Scientist: The target is arsenate reductase (glutaredoxin) from Gammaproteobacteria.

Target sequence: MKIYFNPNCSKCRHAVAQLDENGTEYEVVRYLEDPISPAEVSDLIDMLADPLEDLVRKDQHFRDLGLVASDYLTKEAVVSLLSTHPKLMQRPIIVRDGVAAIARTPEKVEELAS

Starting minibinder: NQQRQESEEALKEEGQKFREAYQEYVRVLGPEEIPPAYEEAMRKYYEFLEALEQGEVTEDDIDSLDEELGEARQEMLAKIEKAKKKKKKQ

Folding the sequences together gives this model.
Amino acid sequence: MKIYFNPNCSKCRHAVAQLDENGTEYEVVRYLEDPISPAEVSDLIDMLADPLEDLVRKDQHFRDLGLVASDYLTKEAVVSLLSTHPKLMQRPIIVRDGVAAIARTPEKVEELAS
Amino acid sequence: NQQRQESEEALKEEGQKFREAYQEYVRVLGPEEIPPAYEEAMRKYYEFLEALEQGEVTEDDIDSLDEELGEARQEMLAKIEKAKKKKKKQ
């Protein structure tokens, strides 16, 4: 099991704390410090259980870049964006048994870990 | 909405921790050593709390401010620790 993780993100820290409390084994991927390839982003999208548009964080950084949400509805557009602007990738992401999911509640973390 | 509620609670917790780290930074390093970026982050946090109360921000905006404060707090804590070690070598 892998978790795509930002140590500055409270939800990421809460997710790993929950996995640790439950004794779940996992690998941490620090994709903002050790950049992931376009191929790895493509593989995440192929495994993603969530709507593709949810993978792109639409925050002030997104708006400051002048981006428009409707331009990021295809795999190719999202791979290109997240490969160059990894801070826009939604997190945490849990990958288990060929399925990737955005895990932003304790209930979702528990579901993915069980 | 539980996911948004958890984002709001996490931001407020981080805001409290950030304020505590800022106070310690001033105590250890002095107010003249405060980078403008830390004061700007604190002002942004309080302005954001007003927008949050009025429902004018998205969940993604909440989570990204959480991370901005977390990054700044980690930097402050590192500088505080470095300054304390420097004083012990005297």

All structures and binding effects here are a model's predictions, presumably reasonable but not measured.

The first variant is S64A/E67D/E71Q. Binder Ser64 hydrogen-bonds to target Arg57 and Asp59. Binder Glu67 pairs with target Arg57 and Arg91 and contacts Asn6, Asn8 and Cys9, while binder Glu71 rests on that same Asn8. Does the variant retain less affinity?

Colleague: Yes, it is predicted to retain less. Asp67 keeps both salt bridges but loses its other contacts, Ala64 gives up the hydrogen bonds, and Gln71 stays on target Asn8. The thinner polar network may be responsible, though no substitution is isolated. The starting design remains the current lead.

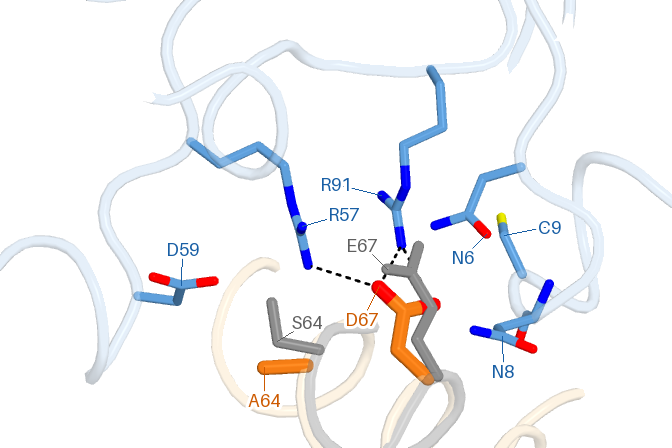
E67D and S64A near target Asn6, Arg57, Asp59 and Arg91, with old side chains gray, new ones orange and target residues blue. The close-ups each come from a single predicted structure, whose polar contacts are dashed; the text goes by what most predictions agree on, which may be fewer bonds.

Scientist: Q2N/D63E/E67V changes binder Glu67 along with Gln2, which hydrogen-bonds to target Glu107, and Asp63, which pairs with target Arg104. Does it undermine the current lead?

Colleague: Yes, predicted binding is far worse, and no reliable bound arrangement emerges. Valine cannot form Glu67's salt bridges, which is one plausible cause.

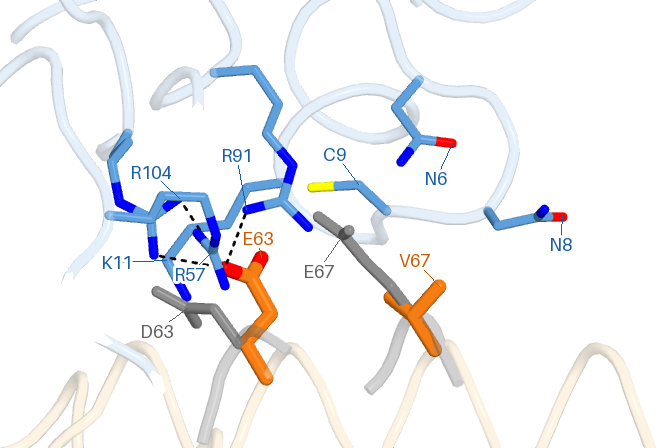
E67V and D63E near target Arg57, Arg91 and Arg104.

Scientist: Imagine Q2I/D66A/E71S. Besides Gln2 and Glu71, it replaces binder Asp66, which hydrogen-bonds to the side chain and backbone of target Ser10. How would affinity compare?

Colleague: It is expected to be far lower, and the binder cannot be placed with confidence. Losing the hold on target Ser10 may matter, but the other substitutions could contribute.

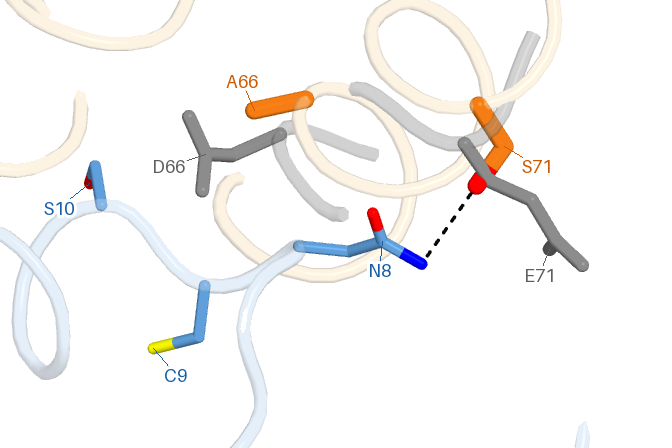
D66A and E71S near target Asn8, Cys9 and Ser10.

Scientist: In Q3E/Y46E/E59L, the binder's original Gln3 touches target Lys11, Arg104 and Thr105, Tyr46 has no lasting contact, and Glu59 pairs with target Lys11 and Arg104. Is less affinity retained?

Colleague: Yes, computed affinity falls. Glu3 gains a salt bridge to target Arg104, but Leu59 loses both of Glu59's, and hydrogen bonds elsewhere disappear. Removing an acid beside this basic patch probably outweighs the gain.

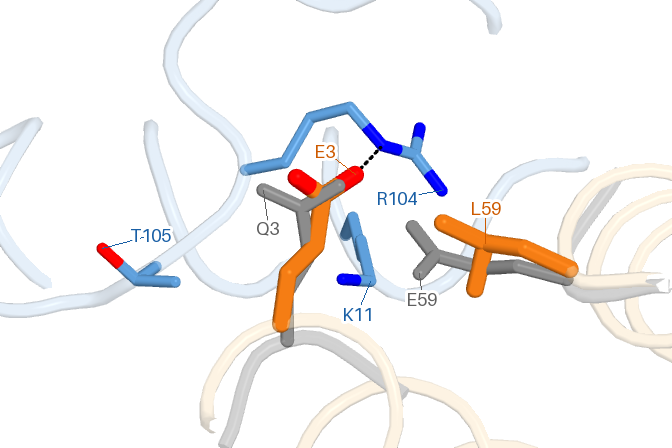
Q3E and E59L near target Lys11, Arg104 and Thr105.

Scientist: Next is E6Y/L65I/E71A. Binder Glu6 lies against target Pro106 near Glu107, Leu65 makes no stable contact, and Glu71 touches target Asn8. Does this undermine what already works?

Colleague: No, it builds on it in the prediction and becomes the current lead. Tyr6 spreads across target Lys11, His14, Arg104, Thr105 and Pro106, hydrogen-bonding to His14. Binder Ile65 stays out of contact, and Ala71 still meets target Asn8. Trading charge repulsion for aromatic packing likely helps, though the substitutions arrive together.

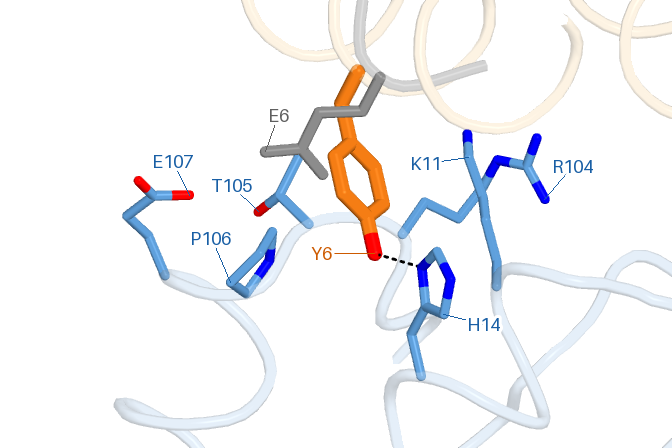
E6Y near target Lys11, His14, Arg104, Pro106 and Glu107.

Scientist: Suppose we add Q2L/D63E/Q74Y. Binder Gln2 now only grazes target Glu107, Asp63 pairs with target Lys11 and Arg104, and Gln74 hydrogen-bonds to the backbone of target Pro7. How does affinity compare?

Colleague: It is predicted to be lower. Leu2 has no steady partner, Glu63 adds a salt bridge to target Arg91, and Tyr74 trades target Pro7 for Arg13. These contacts do not readily explain the decline.

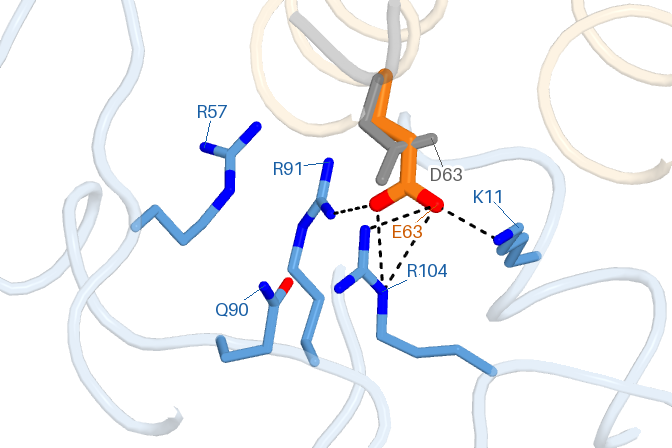
D63E near target Lys11, Arg91 and Arg104.

Scientist: What about A10L/D66A/E67F? Binder Ala10 brushes target Ser10 and His14, Asp66 holds target Ser10, and Glu67 contacts target Asn6, Asn8 and Arg91. Does it retain less affinity?

Colleague: Yes, far less in the model. Leu10 settles against target Ser10, Lys11 and His14, but Ala66 loses the hydrogen bonds and Phe67 keeps only target Asn8. Added packing apparently cannot replace those polar interactions.

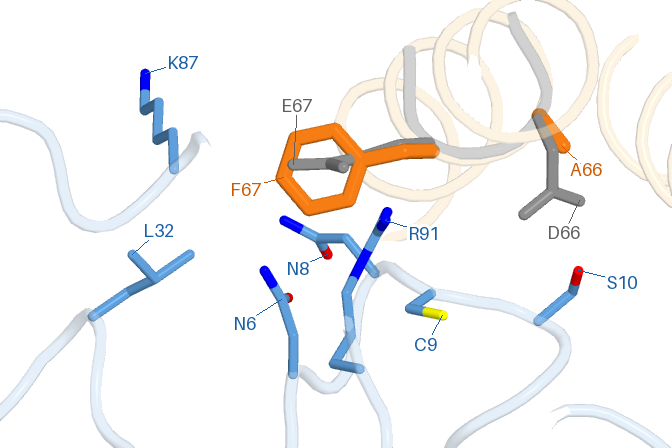
E67F and D66A near target Asn6, Asn8, Ser10 and Arg91.

Scientist: Does A10L alone, replacing that light touch on target Ser10 and His14, undermine the current lead?

Colleague: No, predicted binding improves, and this variant becomes the current lead. Leucine again covers target Ser10, Lys11 and His14, probably filling space alanine leaves open, although some hydrogen bonds go, including binder Tyr6's. That points to D66A, E67F or both as the previous variant's problem.

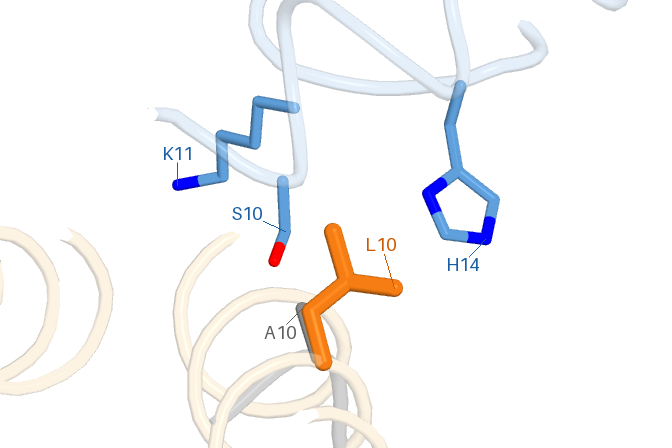
A10L near target Ser10, Lys11 and His14.

Scientist: Picture Y6E/L10A/A71E. It replaces binder Tyr6 on target Lys11 and the Arg104 to Pro106 stretch, Leu10 on the target's His14 helix, and Ala71 on target Asn8. Where would affinity stand?

Colleague: Far lower, by prediction. Glu6 again sits near the like charge of target Glu107, Ala10 scarcely reaches the target, and Glu71 keeps its contact. Only Ile65 now differs from the start, so it seems insufficient to carry the gains.

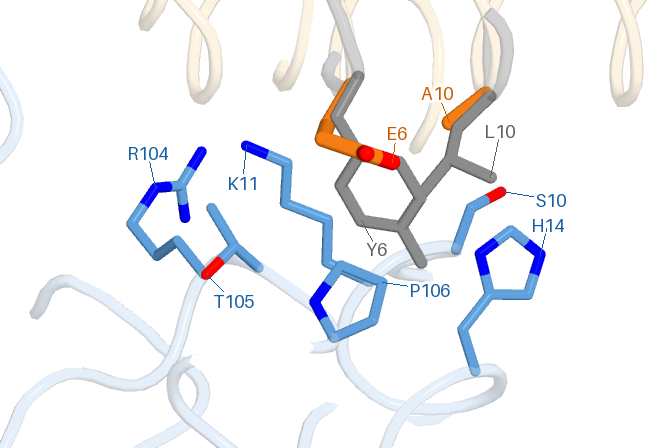
Y6E and L10A near target Lys11, His14, Arg104 and Pro106.

Scientist: S64A replaces the serine that hydrogen-bonds to target Arg57 and Asp59. Does this variant hold less affinity?

Colleague: No, predicted affinity is about the same, and the current lead stays. Alanine rests against target Asp59. The hydrogen bonds may bring little net benefit, since forming them means giving up bonds to water.

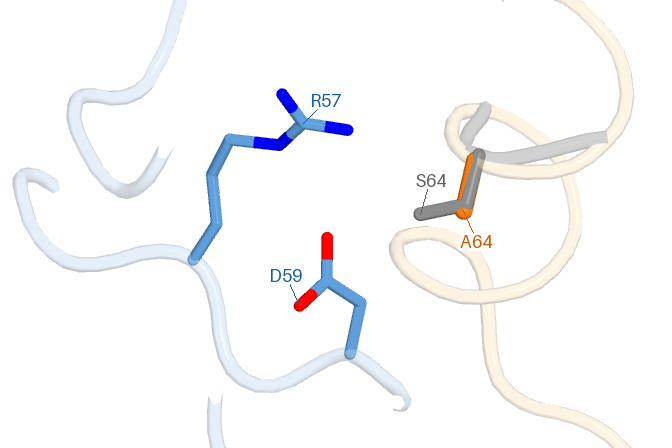
S64A near target Arg57 and Asp59.

Scientist: A51R changes a residue in the binder's second helix with no regular target contact. Does it undermine binding?

Colleague: No, it keeps pace in the model, without being adopted. Arg51 approaches target Arg63, but any repulsion appears tolerable.

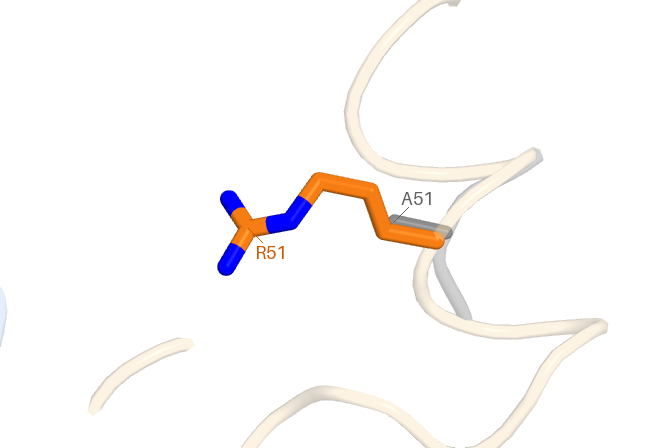
A51R, with no target residue close enough to draw.

Scientist: Imagine E13D/E59R/G70T. Binder Glu13 hydrogen-bonds to target His14, Glu59 pairs with target Arg104, and Gly70 skims target Asn8. How would affinity compare?

Colleague: It is computed to be much lower. Thr70 leans on target Asn8, but Asp13 and Arg59 lose their partners. Shortening one acid and reversing the other's charge could both contribute.

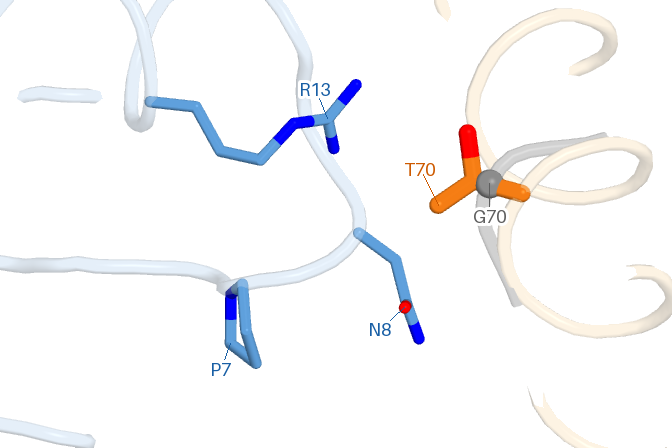
G70T near target Pro7, Asn8 and Arg13.

Scientist: Take D63Y/S64D/R73E. Binder Asp63 now bridges target Lys11, Arg91 and Arg104, Ser64 bonds to target Arg57 and Asp59, and Arg73 sits near target Arg13. Is less affinity retained?

Colleague: Yes, far less is predicted, with no dependable placement of the binder. Tyr63 removes a charge from a basic cluster and Asp64 might repel target Asp59, but both explanations are conjecture.

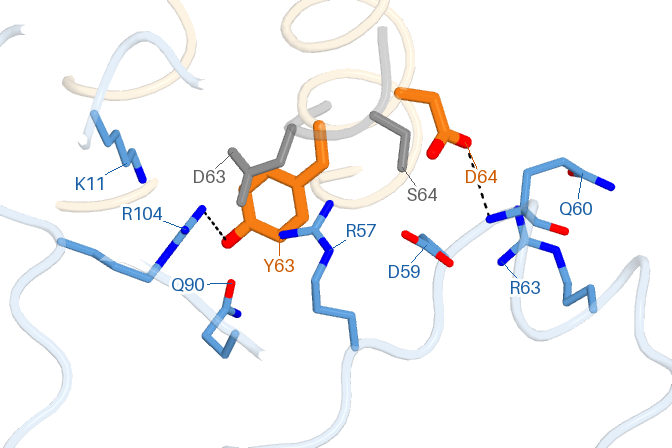
D63Y and S64D near target Lys11, Arg57, Asp59 and Arg104.

Scientist: Q3E/A51R/Q54R replaces binder Gln3, which lies on target Arg104 and Thr105, and two residues without steady contacts. Does it undermine the current lead?

Colleague: No, modelled binding stays level, and the current lead is unchanged. Glu3 keeps the packing and adds a salt bridge to target Arg104, while binder Asp63 loses its bridge to target Arg91, perhaps cancelling the benefit.

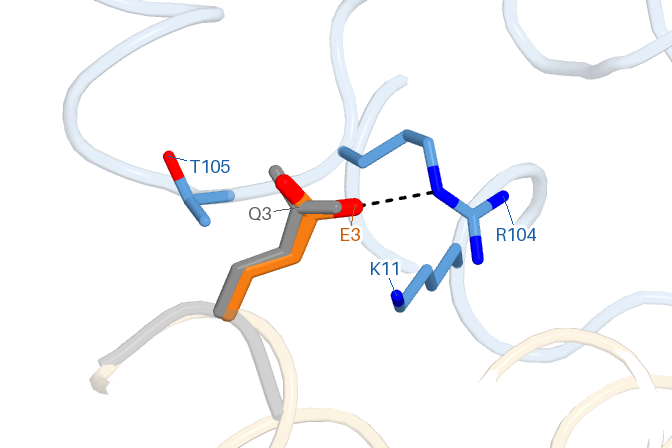
Q3E near target Lys11, Arg104 and Thr105.

Scientist: Consider Y6F/L10E/D63I. Binder Tyr6 and Leu10 both lie against target Lys11 and its surroundings, while Asp63 pairs with the basic cluster. What happens to affinity?

Colleague: Expected affinity drops sharply, and the complex is too uncertain to read contacts from. Charging a packing position while making a salt-bridging one hydrophobic probably mismatches both. Phenylalanine's own effect remains unknown.

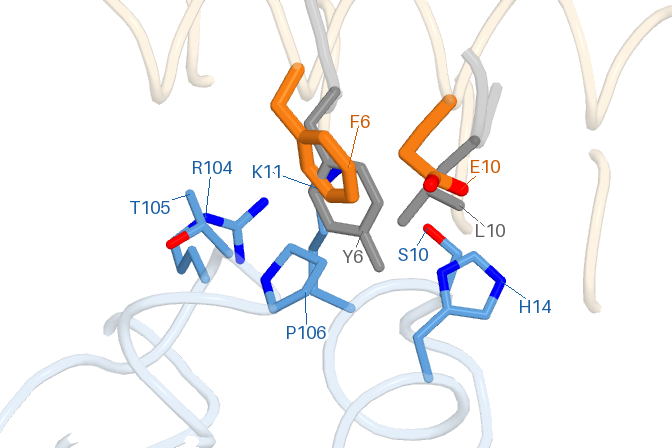
Y6F and L10E near target Ser10, Lys11, His14 and Pro106.

Scientist: In S64A/E67D/Q74N, the binder's Ser64 starts out bonded to target Arg57 and Asp59, Glu67 contacts target Cys9, Arg57 and Arg91, and Gln74 bonds to target Pro7. Does it retain less affinity?

Colleague: No, about the same is predicted, so the current lead stands. Ala64 touches target Asp59, Asp67 preserves both salt bridges, and Asn74 hydrogen-bonds to target Pro7 and Asn8. S64A/E67D fares worse alongside E71Q in the starting design, so the Asn8 bond or the improved first helix may compensate here.

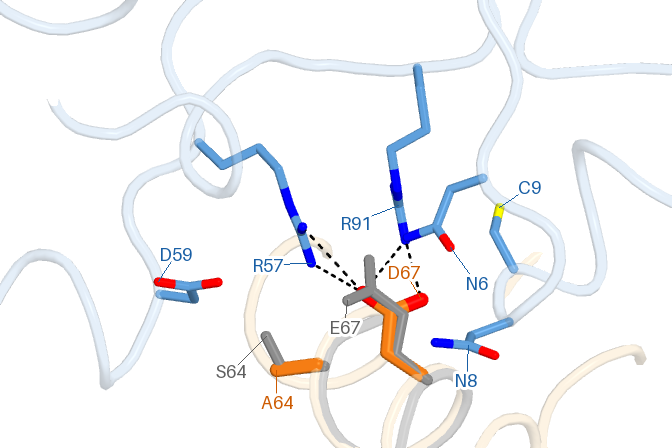
E67D and S64A near target Cys9, Arg57, Asp59 and Arg91.

Scientist: K85G removes a lysine near the binder's C-terminus with no stable target contact. Does that undermine anything?

Colleague: No, predicted binding keeps pace, though the substitution is not kept. Glycine can loosen a helix, but this position is probably too peripheral to matter.

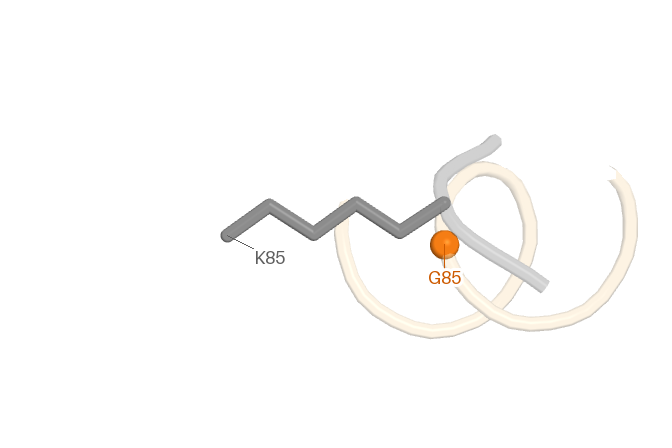
K85G, with no target residue near enough to show.

Scientist: Imagine only A37E, at a second-helix position that also lacks a target partner. How would affinity compare?

Colleague: It is predicted to be roughly unchanged. Glu37 finds no partner either, which probably explains why, and the current lead stays.

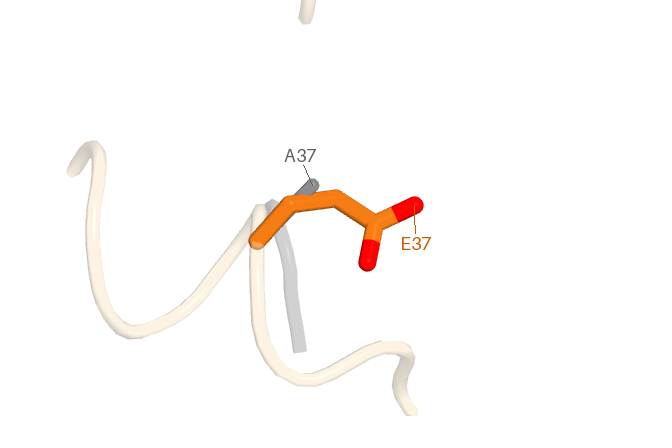
A37E, with no target residue within drawing range.

Scientist: Which design comes out best overall?

Colleague: The one carrying E6Y/A10L/L65I/E71A, with a confidently modelled interface and far better predicted binding than the start.

Final sequence: NQQRQYSEELLKEEGQKFREAYQEYVRVLGPEEIPPAYEEAMRKYYEFLEALEQGEVTEDDIDSIDEELGAARQEMLAKIEKAKKKKKKQ

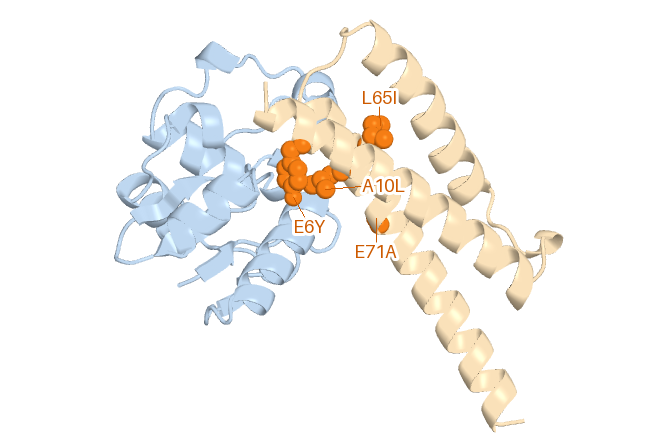
The final complex, with the target pale blue, the binder pale orange and side chains that differ from the start as orange spheres.

Scientist: So what does this target want from a binder?

Colleague: The predictions favor bulky packing residues on the binder's first helix and acids on its third. Leucine at position 10, against target Ser10, Lys11 and His14, is the only gain shown in isolation. Tyrosine appears to suit position 6, beside target Lys11 and Pro106.

On the third helix, they favor Glu59, Asp63 and an acid at 67 facing target Lys11, Arg57, Arg91 and Arg104, with binder Asp66 holding target Ser10. That evidence comes from combined substitutions, but every variant removing one of those charges fares worse. Binder positions 37, 51, 64 and 85 tolerate the single substitutions tried.

The predictions argue against acids at binder positions 6 and 10, hydrophobic or basic replacements for those third-helix acids, and assuming that an extra salt bridge will improve a design.